# Sequence changes in an antibody Fv against an archaeal DUF4382 domain

The most distinctive feature of the site was a pair of adjacent prolines in a target loop. They offered a rigid, largely nonpolar surface with little side-chain hydrogen bonding of its own. The target was a DUF4382 domain-containing protein from Archaea, and the binder was an antibody Fv, made of a VH and a VL domain. Residues were numbered sequentially along each chain.

Target sequence: MRPENVTLTSLVMNISSVRVHRTGALNLTGEWITLNDTPRTLDIFQLNSITQLSSRSLPEGTINVVRIDVASVTANGSVNLIVPPGHLQAEPNAQVIGGMTTSIVVMPHVVCTGNGKFLLTPDLTASSMTSKD

Starting binder sequence: VH: DVQLQESGPSLVKPSQTLSLTCSVTGDSITSDGWSWIRKFPGNRLEYMGFVSYDGVTEYNPSLKSRISITRDTSKNQYYLDLNSVTTEDTATYYCANFNLRYWGQGTLVTVSA VL: DIVLTQSPATLSVTPGNSVSLSCRASQSISNRLHWYQQKSHESPRLLIKYASTLYSGIPSRFSGSGSGTDFTLSINSVETEDFGMYFCQQSEMLPFTFGGGTKLEIK

The two are predicted to dock like this:
Amino acid sequence: MRPENVTLTSLVMNISSVRVHRTGALNLTGEWITLNDTPRTLDIFQLNSITQLSSRSLPEGTINVVRIDVASVTANGSVNLIVPPGHLQAEPNAQVIGGMTTSIVVMPHVVCTGNGKFLLTPDLTASSMTSKD
Amino acid sequence: DVQLQESGPSLVKPSQTLSLTCSVTGDSITSDGWSWIRKFPGNRLEYMGFVSYDGVTEYNPSLKSRISITRDTSKNQYYLDLNSVTTEDTATYYCANFNLRYWGQGTLVTVSA
Amino acid sequence: DIVLTQSPATLSVTPGNSVSLSCRASQSISNRLHWYQQKSHESPRLLIKYASTLYSGIPSRFSGSGSGTDFTLSINSVETEDFGMYFCQQSEMLPFTFGGGTKLEIK
């Protein structure tokens, strides 16, 4: 049995929350901030453009971690994927600057197991940009 | 910061079971997946397998009849058992998180009569 | 299993010069190739993930390129702390596999 003979046509993620870790300018060890804890369901293969997961005003500082907590991931309508840590994560080190909008765009990665199973790696690829409000 | 440390015997006799412990500090083992990797003499690295945050395991097929990865969430530890070892299992064994960002220091296990 | 072949096996360089290390996969692994450094008496350290993404805290003199079967790690202006072993690792399929390594040493 070979997983490379299986074509992925859908990848449905049930997201339970989006959180960020922020470090401030003064004597902060950092804090986790929940951007959104309303469950969302997205089919990654049905997105035509960047889809916004969350947006929130934050104090100035550095976003050093973005974490997406995942309740489940299903491929092709029926195959449950393993998400080994139970979340996806990126380390963008993006700056939050007053009067500006910082956008962080993330992308997930799928791995074949070689026995017909799939898993989703916890690493997200991230890019960021800052623009005027 | 997440830290990992391997522990266990440095010498194991052929046909016995090699048993190692990875102690994790700085985060709960239920917050990540956890791997075992070994490095043979001559610098060849081999991925052995992982256990997920909720206890699901996947093993390298070359080892699947001999390997077991388990965990104890109350001790924040996970374990490697490798059965029926031979001298070919002599290697430095590393624990690491699933995506191989955080590694233990490694422990040399020699299989010798 | 996917075989990763690294070349050269040993690369001698004078500090300040630039080098490139090669990793070739036995089949396409798209961008699922990662680079690690291992210095004497240390654990492996991730440098580059997904062929070209610099890991947090890694100096910008490190960069990666390639897709499919041919991948390159580049070090611009090698520093003395860069000497050691370099491994590529694929995450396209389990079991994950590593290349045989390139030793970077002082010329």
């Amino acid at each position: 049995m070979r997983p490379e003979n299986v074509t992925l046509t859908s990848l449905v993620m049930n997201i339970s929350s989006v959180r960020v870790h922020r470090t401030g300018a003064l004597n902060l060890t950092g804090e986790w901030i929940t951007l959104n804890d309303t469950p969302r369901t997205l089919d990654i293969f049905q997105l035509n453009s960047i889809t916004q997961l969350s947006s929130r005003s934050l104090p100035e500082g550095t976003i050093n971690v973005v974490r997406i907590d995942v309740a489940s991931v299903t491929a092709n309508g029926s195959v449950n994927l393993i998400v080994p840590p139970g979340h996806l994560q990126a380390e963008p080190n993006a700056q939050v600057i007053g009067g500006m909008t910082t956008s962080i765009v993330v992308m997930p990665h799928v791995v074949c197991t070689g026995n017909g199973k799939f898993l989703l790696t916890p690493d997200l690829t991230a890019s960021s940009m800052t623009s005027k409000d | 910061d997440v830290q990992l440390q391997e522990s266990g015997p440095s010498l194991v006799k052929p046909s016995q079971t090699l048993s190692l412990t990875c102690s994790v500090t700085g985060d709960s083992i239920t917050s990540d997946g956890w791997s075992w990797i070994r490095k043979f003499p001559g610098n060849r690295l081999e991925y052995m397998g992982f256990v997920s945050y909720d206890g699901v395991t996947e093993y390298n097929p070359s080892l699947k009849s001999r390997i077991s990865i388990t965990r104890d969430t109350s001790k924040n530890q996970y374990y490697l058992d490798l059965n029926s070892v031979t001298t070919e299992d002599t290697a430095t064994y590393y624990c690491a998180n699933f995506n191989l960002r955080y590694w233990g220091q490694g422990t040399l296990v020699t299989v010798s009569a | 299993d996917i075989v990763l072949t690294q070349s050269p096996a040993t690369l001698s360089v004078t500090p300040g010069n630039s080098v490139s290390l090669s990793c070739r996969a036995s089949q396409s692994i798209s961008n699922r190739l990662h680079w690690y450094q291992q210095k004497s008496h240390e654990s492996p350290r991730l440098l580059i993930k997904y062929a070209s993404t610099l890991y947090s805290g890694i100096p910008s003199r490190f960069s990666g390129s390639g897709s499919g079967t041919d991948f390159t790690l580049s070090i611009n202006s090698v520093e003395t702390e860069d000497f050691g072993m370099y491994f590529c690792q694929q995450s396209e399929m389990l079991p994950f596999t590593f290349g045989g390594g390139t030793k970077l040493e002082i010329k």

The proline pair was P84 and P85, flanked by I82, V83 and G86. In the starting model, VH met this loop with F50, S52 and Y53 of CDR-H2, D32 and G33 of CDR-H1, and F98 of CDR-H3. Around it lay polar and charged target residues. K117 formed a salt bridge with VH E58, D123 with VH R101, and E91 with VL K49. VL L94 held the strand residue C112 through a backbone hydrogen bond.

Nothing here was measured in a laboratory: the structures were computed, and each effect was judged from a prediction model's own rating of the interface. Each mutation was made on the best design so far, called the reference.

## 1. S52→H in VH

Following S52→H in CDR-H2, the binder–target complex showed impaired predicted binding, and the reference was kept. S52 had packed against target P84. H52 lay against I82 instead, and the neighbouring contacts shifted with it: F50 lost its packing on I82 and P84, and G33 lost its backbone hydrogen bond to P84. Y53 gained a contact with V83. The larger imidazole probably fitted poorly where a small serine had sat close to the proline.

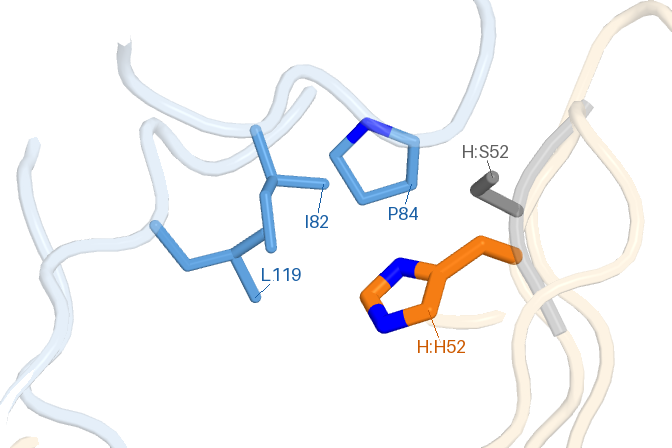
Close-up of VH S52→H with target residues I82, P84 and L119; the old side chain is gray, the new one orange and the target's residues blue. The close-ups each come from a single predicted structure, whose polar contacts are dashed; a bond that most other predictions lack is treated as absent in the text.

## 2. L94→V in VL

For L94→V in CDR-L3, the predicted binding outlook was neutral, and the reference stayed unchanged. L94 had packed on target T113 and L119 while its backbone bonded to that of C112. V94 kept the packing on T113 but not on L119, and its backbone hydrogen bond moved to G114. Both side chains are aliphatic, which may be why the shorter one served about as well.

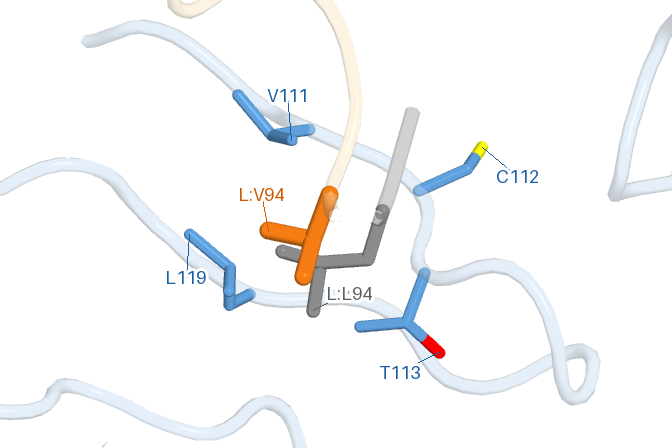
Close-up of VL L94→V with target residues V111, C112, T113 and L119.

## 3. G33→S and S52→G in VH

With G33→S in CDR-H1 and S52→G in CDR-H2 made together, the reference was predicted to be matched as a binder, not surpassed, and it was retained. The contacts nevertheless changed considerably. G33 and Y53 lost their backbone hydrogen bonds to target P84, G52 made no lasting contact, and F50 no longer packed on I82 or P84. In exchange, Y53 reached V83, F98 reached V111, and VL K49 formed a salt bridge with D123. These gains may have offset the losses, but the two mutations were not separated.

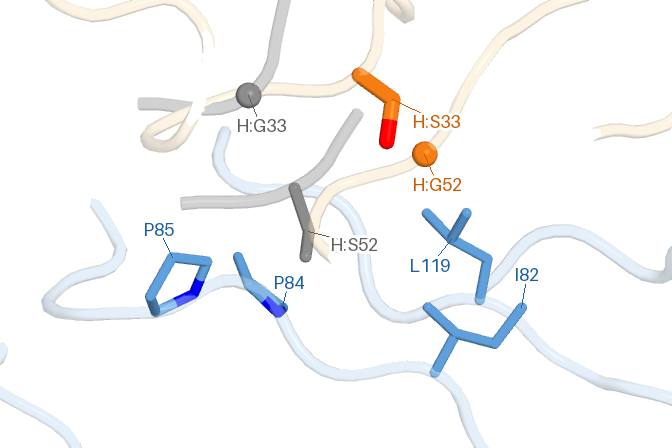
Close-up of VH G33→S and S52→G with target residues I82, P84, P85 and L119.

## 4. R101→Y in VH and Y55→N in VL

Scoring R101→Y in CDR-H3 together with Y55→N in CDR-L2 suggested unchanged binding to the target, and neither mutation was carried forward. R101 had formed a salt bridge with target D123. Y101 replaced it with a hydrogen bond and packing on the same residue, so a polar aromatic side chain plausibly compensated for the lost charge. VL position 55 had no steady target contact before or after.

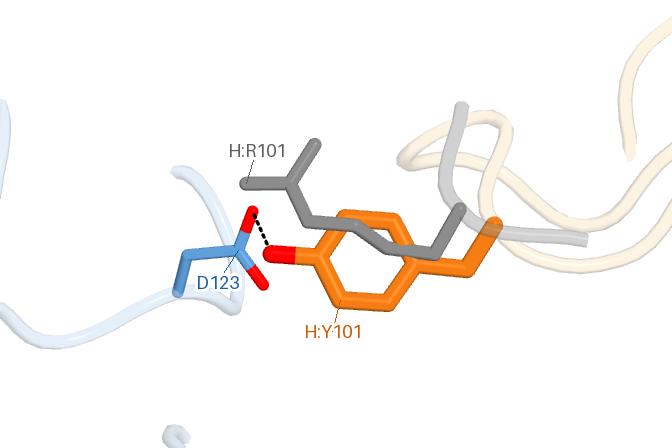
Close-up of VH R101→Y with target residue D123.

## 5. N31→K in VL

Seemingly, the predicted affinity of the N31→K variant was the same as that of the reference, which remained in place. This CDR-L1 residue had made no steady contact with the target as asparagine, and it made none as lysine. The added positive charge apparently found no partner within reach, in keeping with the flat result.

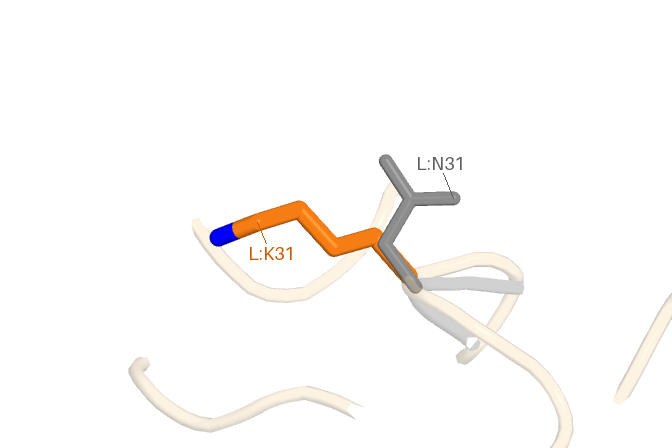
Close-up of VL N31→K, with the old binder laid onto the new pose; no target residue is close enough to be drawn.

## 6. F50→L in VH

Following F50→L in CDR-H2, the complex showed impaired predicted binding, and phenylalanine was kept. F50 had packed on target I82, P84 and L119, joining the proline loop to the neighbouring strand. L50 retained only a marginal contact with L119. Leucine is also hydrophobic, so the likeliest shortfall was its smaller size and lack of an aromatic ring.

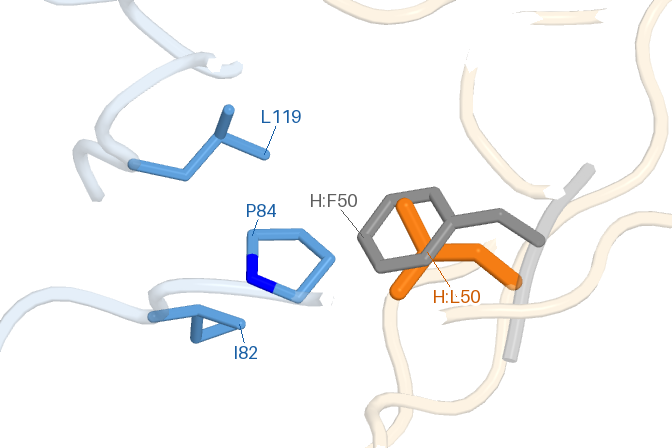
Close-up of VH F50→L with target residues I82, P84 and L119.

## 7. Y53→G in VH

For Y53→G in CDR-H2, the predicted outlook was strongly negative, and the reference was unchanged. Y53 had packed across target P84, P85 and G86 and formed a backbone hydrogen bond with P84. With glycine, the model no longer placed the binder reliably, so no replacement contacts could be read. Glycine has no side chain with which to cover the prolines, which probably contributed to the large loss.

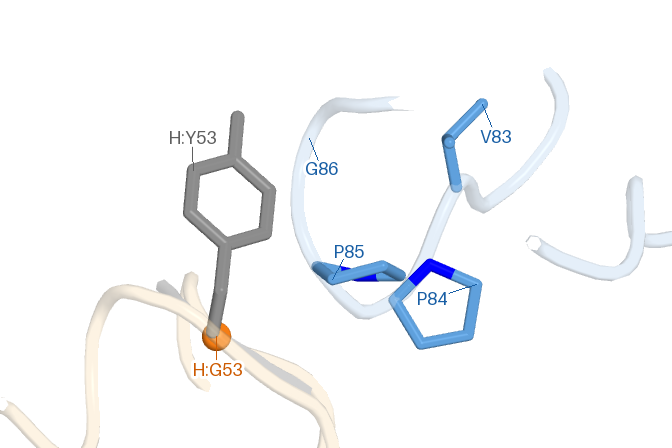
Close-up of VH Y53→G with target residues V83, P84, P85 and G86.

## 8. E58→D in VH and L94→V in VL

With E58→D in CDR-H2 and L94→V in CDR-L3 combined, the reference was predicted to be outperformed, and the double variant became the new reference. E58 had packed on target I82 and formed a salt bridge with K117. D58 instead formed hydrogen bonds to T113 and N115 and packed on T113. Nearby, the backbones of T57 and Y59 gained hydrogen bonds to K117 and N115, and P61 packed on G114. V94 made the same contacts as in step 2, where it had been neutral alone. The shorter acid therefore seems the likelier source of the gain, although E58→D was not tested by itself and a joint effect remains possible.

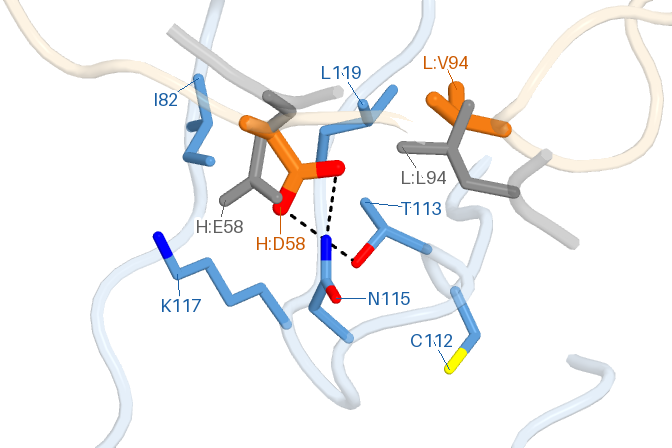
Close-up of VL L94→V and VH E58→D with target residues I82, C112, T113, N115, K117 and L119.

## 9. F98→I in VH

Scoring F98→I in CDR-H3 suggested much poorer binding to the target, and the reference was retained. F98 had packed on target P84, L119 and P122. I98 kept both prolines and added P85, but lost L119. Farther away, the hydrogen bonds from T57 and Y59, and that between D58 and T113, disappeared, while VL Y50 gained contacts with H109 and the backbone of D123. Loss of the aromatic ring may have mattered, but the local contacts alone do not account for so large a fall.

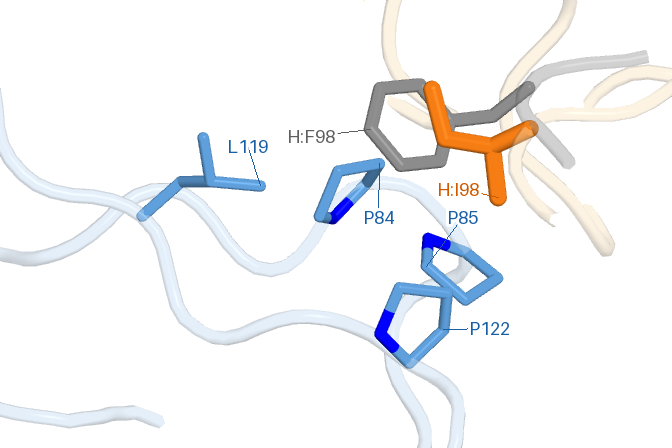
Close-up of VH F98→I with target residues P84, P85, L119 and P122.

## 10. R32→W in VL

Seemingly, the predicted affinity of the R32→W variant was higher than that of the reference, and this CDR-L1 mutation was carried forward. R32 had packed on target H109. W32 kept that packing and added a hydrogen bond to the same histidine, while V94 gained a backbone hydrogen bond with C112. A broad aromatic side chain that can also hydrogen-bond plausibly suited H109 better than a flexible, positively charged one.

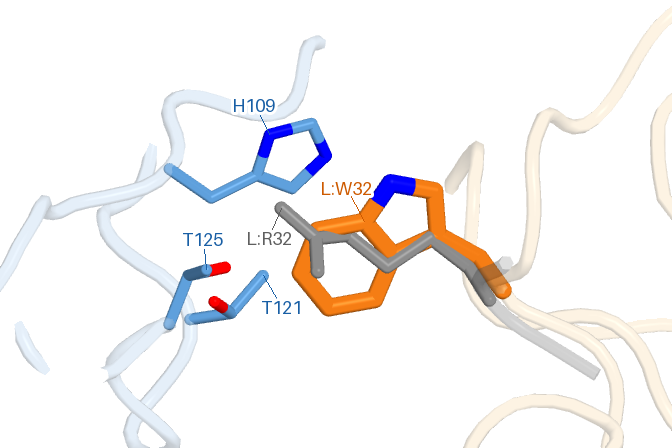
Close-up of VL R32→W with target residues H109, T121 and T125.

## 11. S52→K and T57→S in VH

Following S52→K and T57→S, both in CDR-H2, the complex showed severely impaired predicted binding, and the reference stood. S52 had packed on target P84, and the backbone of T57 had bonded to K117. The model gave no dependable placement for the double variant, so neither new contact could be assessed. A long, charged lysine beside a nonpolar proline is a plausible cause, but the two mutations were not tested apart.

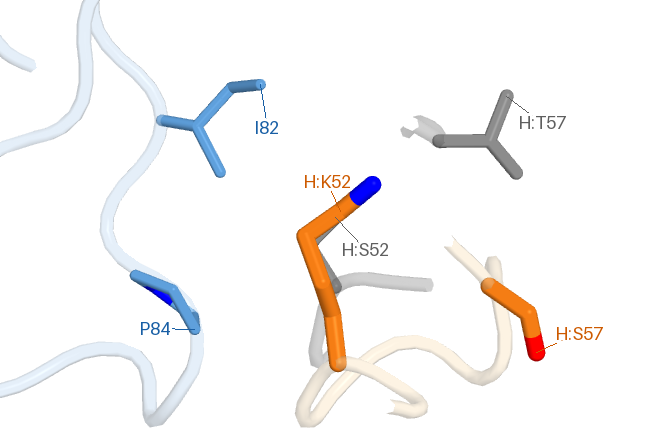
Close-up of VH S52→K and T57→S with target residues I82 and P84.

## 12. S31→G and D58→S in VH

For S31→G in CDR-H1 with D58→S in CDR-H2, the predicted outlook was strongly negative, and both were set aside. Position 31 grazed target P85 and H87 before and after. D58, by contrast, had hydrogen-bonded to and packed on T113 and N115, whereas S58 had no steady contact. The nearby bonds from the T57 and Y59 backbones and the packing of P61 on G114 also vanished. Loss of the acidic group may explain this, though the pair leaves the share of each mutation open.

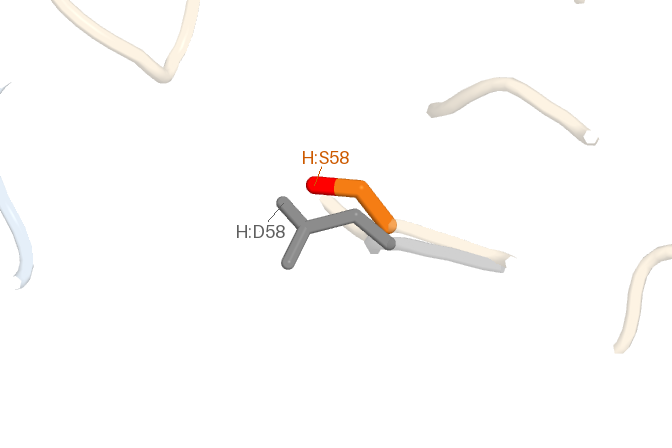
Close-up of VH D58→S, with the old binder laid onto the new pose; no target residue is close enough to be drawn.

## 13. D58→T in VH

With D58→T made alone in CDR-H2, the reference was predicted to remain much the better binder, and aspartate was kept. D58 had again supplied the hydrogen bonds and packing at target T113 and N115. With threonine, the binder could not be placed with confidence. Threonine can hydrogen-bond but carries no negative charge, so the acid itself was probably important beside K117.

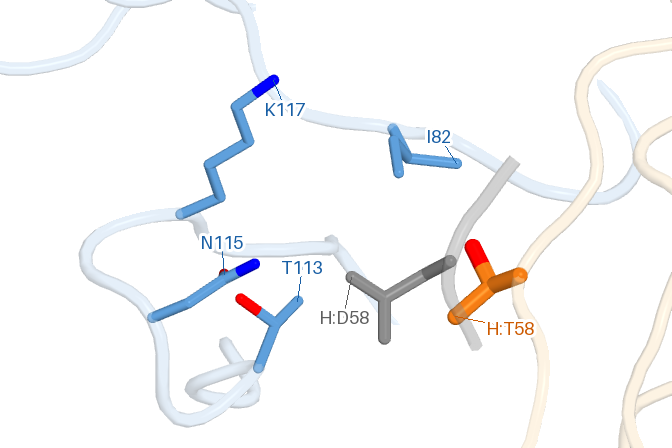
Close-up of VH D58→T with target residues I82, T113, N115 and K117.

## 14. Y50→R in VL

Scoring Y50→R in CDR-L2 suggested better binding to the target, and the variant became the new reference. Y50 had packed on and hydrogen-bonded to target D123. R50 formed a salt bridge with it, and W32 extended its packing to D123 and T125. The opposite charges of arginine and aspartate offer a simple likely reason for the gain.

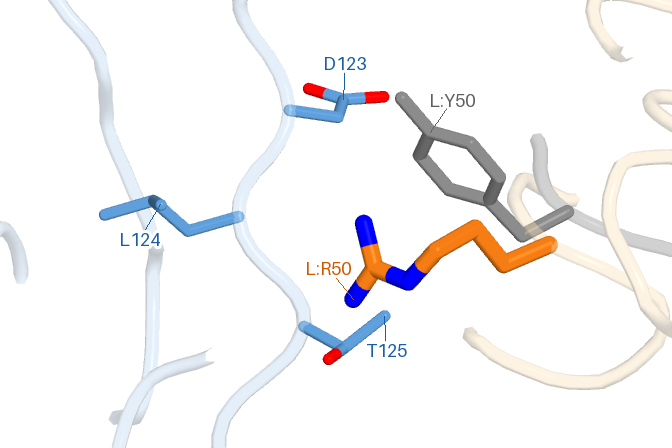
Close-up of VL Y50→R with target residues D123, L124 and T125.

## The resulting design

The overall best design was the variant from step 14. It carried E58→D in VH and L94→V, R32→W and Y50→R in VL, and was predicted to be a far better binder than the starting design. In its confidently modelled interface, D58 also formed a salt bridge with target K117, alongside its bonds to T113 and N115.

Final binder sequence: VH: DVQLQESGPSLVKPSQTLSLTCSVTGDSITSDGWSWIRKFPGNRLEYMGFVSYDGVTDYNPSLKSRISITRDTSKNQYYLDLNSVTTEDTATYYCANFNLRYWGQGTLVTVSA VL: DIVLTQSPATLSVTPGNSVSLSCRASQSISNWLHWYQQKSHESPRLLIKRASTLYSGIPSRFSGSGSGTDFTLSINSVETEDFGMYFCQQSEMVPFTFGGGTKLEIK

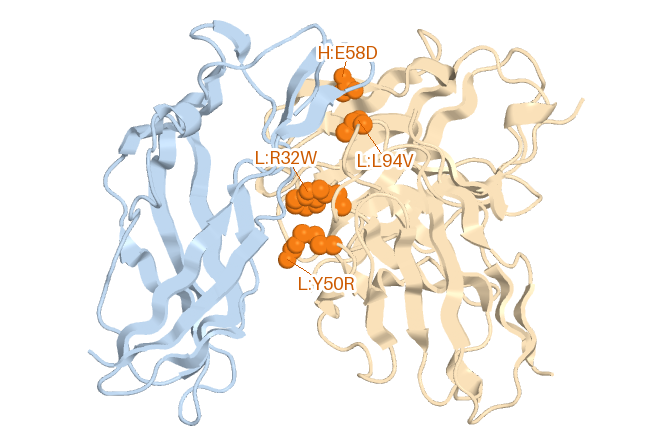
The whole final complex, with the target pale blue, the binder pale orange, and the side chains that differ from the start shown as orange spheres.

## What this target wants from a binder

The predictions favored an aromatic VH surface over the proline loop. F50 and F98 were preferred to leucine and isoleucine, and Y53 to glycine. Beside them, position 52 favored a small residue: serine served well and glycine was tolerated alongside G33→S, whereas histidine was unfavorable and lysine failed in a pair.

At VH position 58, facing T113, N115 and K117, the predictions favored an acid. Aspartate appeared better than glutamate, although that exchange came with L94→V. Threonine was strongly disfavored, as was serine in combination with S31→G.

On the VL side, tryptophan at position 32 suited H109, and arginine at position 50 suited the acidic D123. Charge was not essential at every contact with D123, since tyrosine at VH 101 was neutral alongside Y55→N. Position 94 accepted leucine or valine, and lysine at position 31 brought no predicted benefit. Overall, the predictions favored keeping the aromatic cover on the prolines, matching charge at K117 and D123, and avoiding bulk or charge at VH 52.